Biochemist: The target is a DUF5615 family PIN-like protein from the Burkholderia cepacia complex.

Target sequence: MSKMTICALSGKEHASRFMWKDFSVPRADELPSEREIAQVREWARRRPKIRFLADENVPSRAIDVLERHGARVTTALDARLIGYPDQAYTAFARRKGLILLTCDRDFLNNEKFPLLRCPGIVICDFKRGDEMSIKRTFRCLRTAFAFPQAYDIWMKMDATPDGWSETMRYLDGTTSRARKRYHGGKLQVWSSS

Starting minibinder: RVNELHKIIKTTEDEKLQKKAQKELLHIFQTDEKVKEIYRIADKVFKYALNHGNEELLAIFFG

In silico complex, binder last:
């Protein structure tokens, strides 16, 4: 498994003005109250649950670890999709409101798998494939889908235990792309200065 | 109504229905002050949980 290299951040790769920046630090006078936290817990409890469709190339060990940590996963076997083309997977996921979870990088191809035809696609590289690596990859998924407007968007993401790249399409038709990572316990974004 | 519109938007194969639902939902976010307020508060709590490494609190947003 490759580490995200902070030293390469200072290198002269191609965009000399790009660097990892901390995602956000709220001001002290903007900290949530206990009442506000309670409001959000109640609001979140009422929202639709995020559910995944795992295609056949997701290892069963990874599915087991994800489910133990709270993921809701339907397998390709349970959905009777084994042997069907990739477009059947995205169509099924759309009909059932599932986020497609896969290890097949062909799903990054926007000509074959455009954002609007699927509620979401997560391409994972679990690296070592041990429990910690899978947990760390799930942390990335939880963070990416936990953003309060995530239910209002289409998302395609490419995740590893240390971070992810994302493409999002919002309700107003705009798109964004980002590279994000956890480094030293902090979420960072690859951005221009 | 927000949850119902999200379900339609994410699941329907009817492009006209999807676009209609998207426009309605966007209008709600632009005009409903109660919806705006809860999303503002949710964003504040999300950022707090993220900055303090509170994984239990982060998990509530995922469902």
């Amino acid at each position: 498994m490759s580490k995200m290299t902070i030293c390469a951040l200072s290198g002269k790769e191609h965009a000399s003005r790009f660097m990892w920046k901390d995602f956000s630090v709220p001001r002290a006078d903007e900290l949530p109250s206990e009442r506000e936290i309670a409001q959000v817990r109640e609001w979140a409890r009422r929202r639709p649950k995020i559910r995944f469709l795992a295609d056949e190339n997701v290892p069963s060990r990874a599915i087991d670890v994800l489910e133990r940590h709270g993921a809701r996963v339907t397998t390709a076997l349970d959905a009777r999709l084994i042997g069907y083309p990739d477009q059947a997977y995205t169509a099924f996921a759309r009909r059932k409101g599932l986020i497609l979870l896969t290890c097949d990088r062909d799903f990054l191809n926007n000509e074959k798998f455009p954002l609007l035809r699927c509620p979401g696609i997560v391409i994972c590289d679990f690296k070592r494939g041990d429990e910690m690596s899978i947990k760390r990859t799930f942390r990335c998924l939880r963070t990416a889908f936990a953003f309060p407007q995530a239910y209002d968007i289409w998302m395609k993401m490419d995740a590893t235990p240390d971070g992810w790249s994302e493409t999002m399409r919002y309700l107003d038709g705009t798109t964004s792309r980002a590279r994000k990572r956890y480094h030293g316990g902090k979420l960072q974004v690859w951005s221009s200065s | 109504r927000v949850n119902e519109l999200h379900k339609i938007i994410k699941t329907t194969e009817d492009e006209k229905l999807q676009k209609k639902a998207q426009k309605e939902l966007l209008h709600i976010f632009q005009t409903d002050e109660k919806v705006k307020e809860i999303y503002r508060i949710a964003d504040k709590v999300f950022k707090y949980a993220l900055n303090h490494g509170n994984e239990e609190l982060l998990a509530i947003f995922f469902g």

Structural biologist: Every structure and binding effect discussed here is a computed prediction, not a measurement.

Biochemist: Is complex formation favoured or disfavoured by Ala42Thr in the binder's third helix?

Structural biologist: Disfavoured, in the prediction. Ala42 nestles among the target's Val40, Trp43 and Pro148, whereas threonine keeps only Trp43. A branched, polar side chain probably fits poorly in this tight, greasy spot. The starting sequence remains the working design.

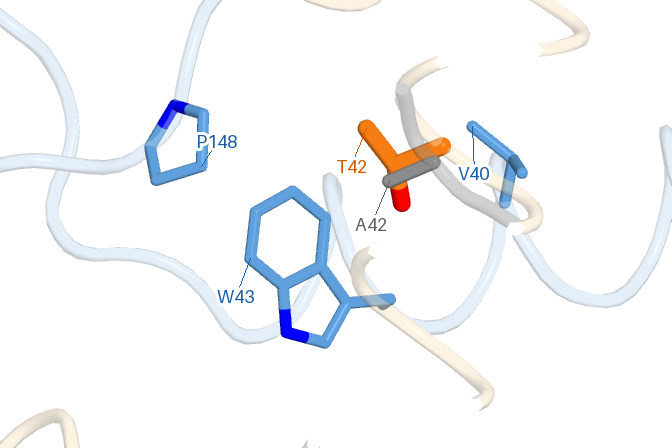
Ala42Thr beside target Val40, Trp43 and Pro148, with the old side chain gray, the new one orange and target residues blue. These views use one predicted model apiece and draw its polar contacts as dashes; the description keeps to bonds found in a majority of the models.

Biochemist: If you tried Phe62Tyr in the fourth helix, what would you anticipate?

Structural biologist: A predicted improvement. Phe62 reaches in among the target's Ile50, Phe52, Phe138, Arg142 and Phe145, while tyrosine lies against Arg142 and Ala146. Its hydroxyl may prefer a less buried position. The benefit could also arise elsewhere, since binder Lys10 and Gln18 gain hydrogen bonds to target Arg94 and Leu116. Tyr62 joins the working design.

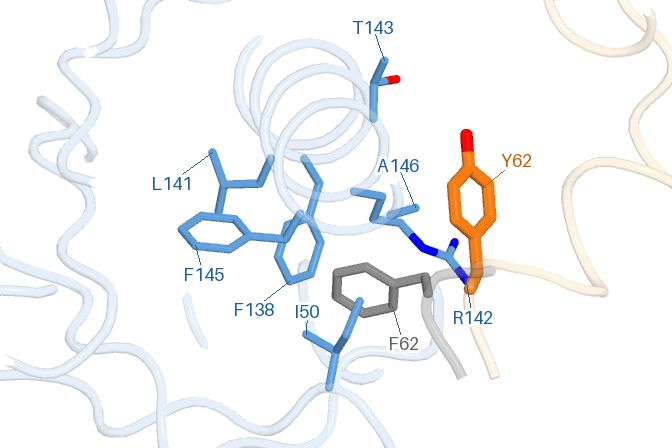
Phe62Tyr with target Ile50, Phe138, Leu141, Arg142, Thr143, Phe145 and Ala146.

Biochemist: Does Thr11Trp, in the first helix, leave binding intact?

Structural biologist: No, it is predicted to impair binding severely. Thr11 only grazes the target's Arg94, Arg95 and Gly97, and tryptophan merely brushes Arg95. Binder Asn3, Lys10 and Gln18 lose hydrogen bonds, suggesting that the bulky ring dislodges this part of the binder. Thr11 stays.

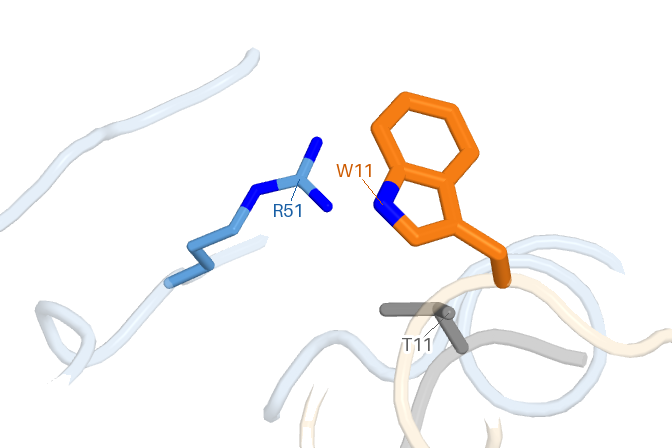
Thr11Trp near target Arg51, with the old binder laid onto the new pose.

Biochemist: Before I put Arg1Met on the order sheet, does it hurt binding?

Structural biologist: No, it is predicted to help. Neither residue makes lasting contact with the target from the binder's amino terminus, so the contacts don't explain the gain. Met1 is carried forward alongside Tyr62.

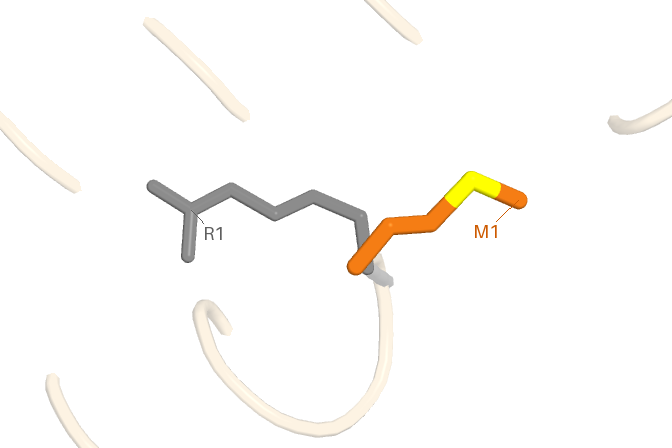
Arg1Met, with no target residue close enough to draw.

Biochemist: What happens to affinity when Gly63Phe is introduced at the binder's other end?

Structural biologist: Predicted affinity falls. Glycine's backbone hydrogen-bonds to the target's Arg72. Phenylalanine gives that up to enter a largely hydrophobic pocket lined by Ile50, Phe52, Leu66, His69, Ala71 and Leu141. Meanwhile, binder His6 and Lys10 lose contacts with target Tyr151, Arg94 and Trp154, so filling the pocket may strain the fit elsewhere. Gly63 stays.

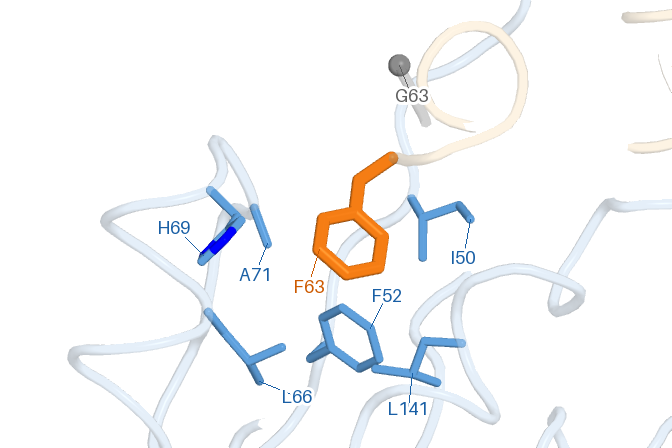
Gly63Phe with target Ile50, Phe52, Leu66, His69, Ala71 and Leu141.

Biochemist: Does Ile41Phe, in the third helix, favour or disfavour the complex?

Structural biologist: Neither; predicted formation is about the same. Isoleucine rests on the target's Glu36 and Val40, and phenylalanine on Glu36 and Gln39. Binder Ile38 picks up Val40, which may compensate. The working design keeps Ile41.

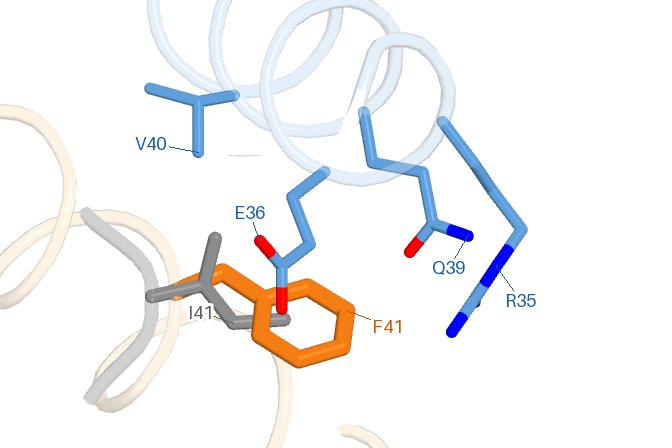
Ile41Phe with target Arg35, Glu36, Gln39 and Val40.

Biochemist: What would you anticipate from His6Arg in the first helix?

Structural biologist: Essentially no change in predicted binding. Histidine leans on the target's Tyr151 and hydrogen-bonds to its backbone. Arginine still leans there but trades the hydrogen bond for a salt bridge with Asp152, apparently an even exchange. His6 stays.

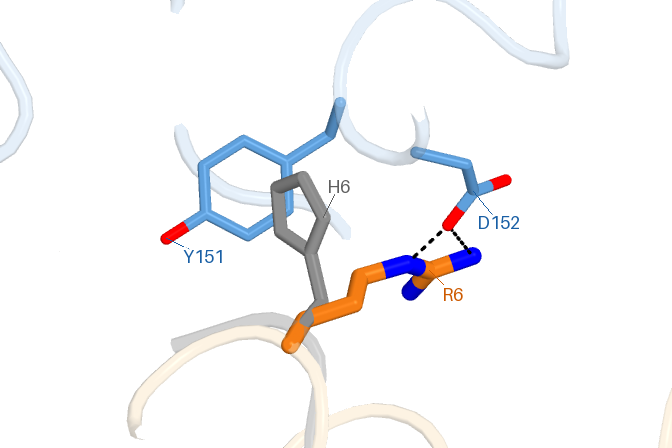
His6Arg with target Tyr151 and Asp152.

Biochemist: Does binding stay intact with Val45Phe in the third helix?

Structural biologist: No, the prediction shows a large loss. Valine fits against the target's Pro32 and Val40, while phenylalanine shifts to Ile37 and Val40. Binder Ala42 and Leu57 lose their own contacts with Val40 and Ile37, respectively, so the ring probably crowds its neighbours off the target. Val45 is retained.

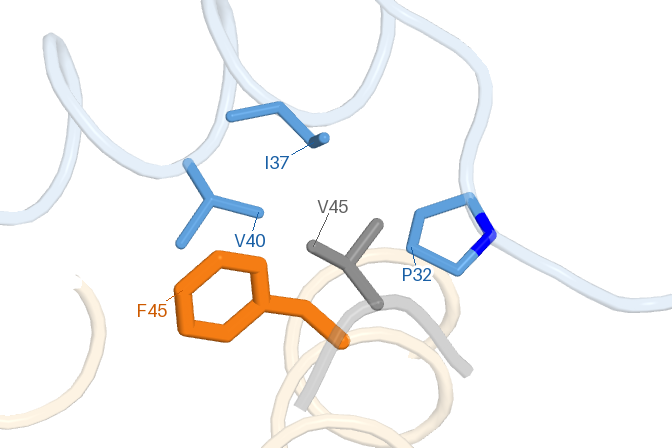
Val45Phe with target Pro32, Ile37 and Val40.

Biochemist: Before I order Thr12Arg, in the loop after the first helix, does it hurt?

Structural biologist: Yes, predicted binding suffers. The backbone of Thr12 hydrogen-bonds to the target's Arg94, which the new arginine hardly reaches. Bringing another positive charge toward Arg94 and Arg95 may push the loop away. Thr12 stays.

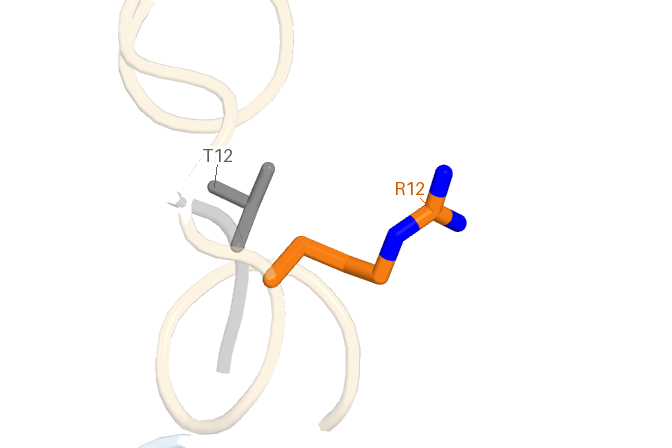
Thr12Arg, with no target residue close enough to draw.

Biochemist: What happens to affinity with Phe29Asp in the second helix?

Structural biologist: Predicted affinity falls sharply. The ring lies across the target's Asp152 and Leu171, whereas aspartate only skims Leu171. The swap removes a broad nonpolar surface and probably sets like charges against each other. Binder Lys10 gains a salt bridge with Asp152 but loses target Ile153 and Trp154. Phe29 stays.

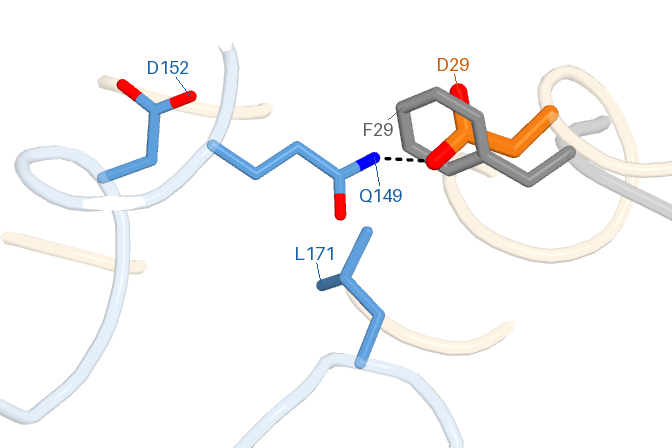
Phe29Asp with target Gln149, Asp152 and Leu171.

Biochemist: Is the complex favoured or disfavoured by Ile38Tyr in the third helix?

Structural biologist: Strongly disfavoured, according to the model. Isoleucine sits against the target's Gln39 and Trp43, but tyrosine finds no stable contact. Binder Ile41 and Ala42 also come off target Val40, suggesting that the longer side chain disturbs how these helices meet. The working design keeps Ile38.

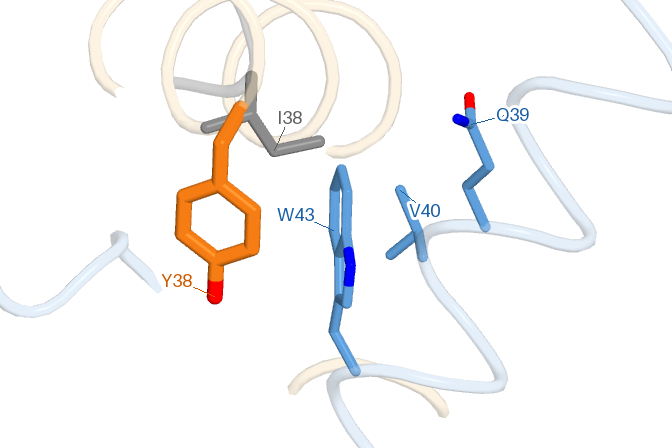
Ile38Tyr with target Gln39, Val40 and Trp43.

Biochemist: If you tried Leu25Tyr in the second helix, what would you expect?

Structural biologist: A decline in predicted binding. Both side chains touch the target's Leu171, but in this variant binder Phe29 loses target Asp152. The larger ring may keep the local contact while unsettling its neighbour. Leu25 stays.

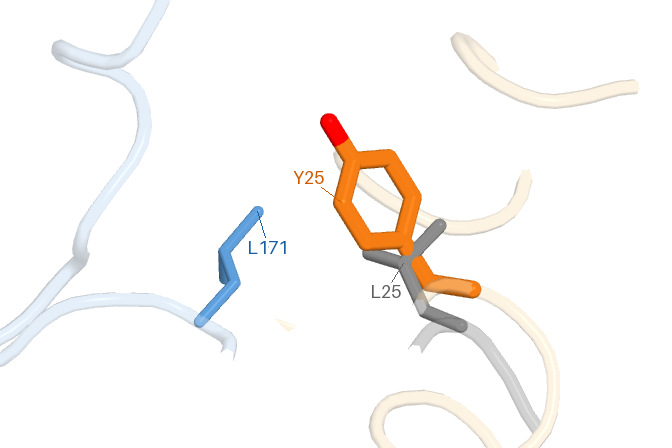
Leu25Tyr with target Leu171.

Biochemist: And does Leu25Gly leave binding intact?

Structural biologist: No, it too is predicted to impair binding. Glycine gives up the contact with target Leu171 and may loosen the helix, and binder Phe29 again loses Asp152. With both larger and smaller replacements faring worse, leucine seems well sized to support this patch, and it remains.

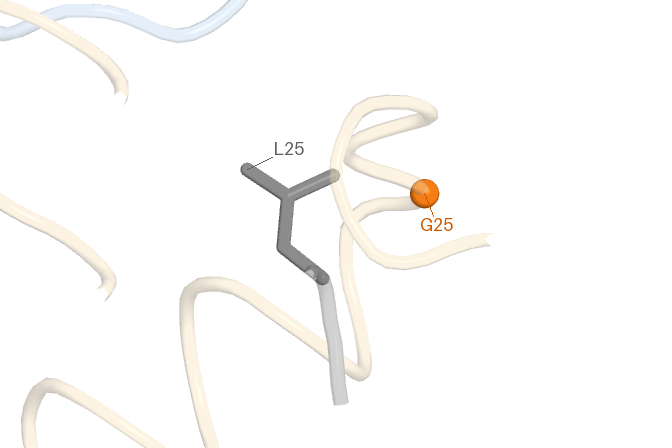
Leu25Gly, with the old binder laid onto the new pose and no target residue close enough to draw.

Biochemist: Before Phe46Thr goes on the order sheet, does that third-helix swap hurt?

Structural biologist: Yes, predicted binding suffers badly. Phenylalanine covers the target's Ala146, Phe147 and Pro148. Threonine still touches Ala146 and Phe147 and adds a hydrogen bond to the Ala146 backbone, but it loses Pro148, and binder Tyr62 slips off Ala146. That bond seems a poor substitute for the ring's hydrophobic surface. Phe46 stays.

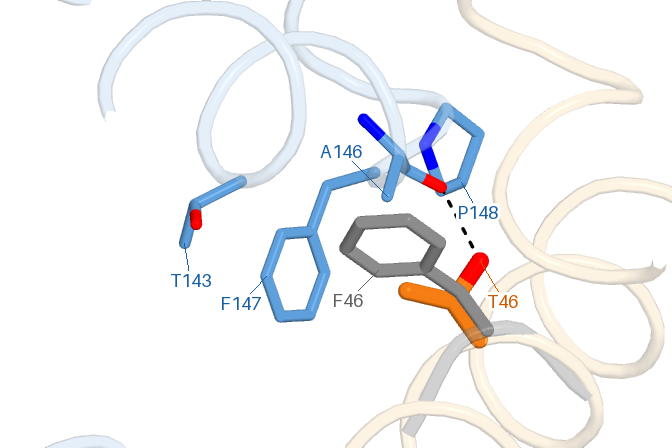
Phe46Thr with target Thr143, Ala146, Phe147 and Pro148.

Biochemist: What happens to affinity when Asp43Asn is introduced in the same helix?

Structural biologist: Predicted affinity holds steady. Aspartate sits at the fringe of the target's Pro148 and Gln149, while asparagine settles against Pro148 and hydrogen-bonds to Gln149. An exposed hydrogen bond competes with water, which may be why it adds so little. Asp43 stays.

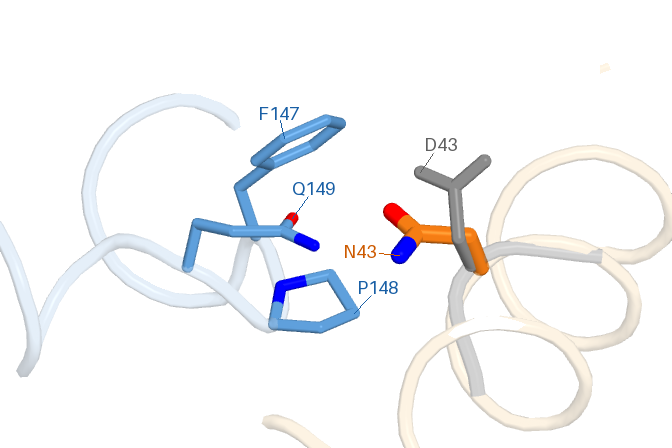
Asp43Asn with target Phe147, Pro148 and Gln149.

Biochemist: Which design comes out best overall?

Structural biologist: The one carrying Arg1Met and Phe62Tyr. It is predicted to bind far better than the start, with a confidently modelled interface.

Final sequence: MVNELHKIIKTTEDEKLQKKAQKELLHIFQTDEKVKEIYRIADKVFKYALNHGNEELLAIFYG

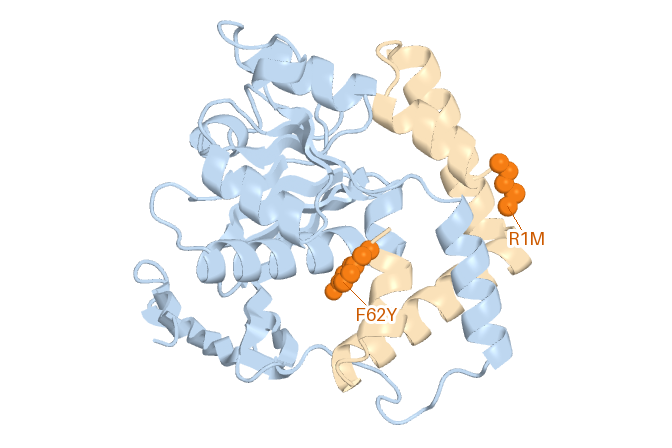
The whole final complex, with the target pale blue, the binder pale orange and side chains that differ from the start as orange spheres.

Biochemist: So what does this target want from a binder?

Structural biologist: The predictions favour a closely fitted hydrophobic face on the binder's third helix. That means aliphatic Ile38, small Ala42 and compact Val45 along the target's Trp43, Val40 and Pro32, and aromatic Phe46 over Ala146 to Pro148. Binder Ile60 and Phe61 extend that face, though neither is varied here. On the second helix, they favour leucine at 25 and a ring at 29 against target Leu171.

At the margins, the predictions prefer tyrosine at binder position 62, glycine at 63, methionine at 1, and threonines at 11 and 12 near target Arg94. Positions 6, 41 and 43 tolerate the alternatives tried, without gain.

They argue against extra bulk at binder positions 11, 25, 38, 42, 45 and 63, against shrinking 25, 29 or 46, and against placing like charges beside target Arg94 or Asp152. A new hydrogen bond or a filled pocket is no guarantee of better predicted binding, especially when the rest of the interface shifts to allow it.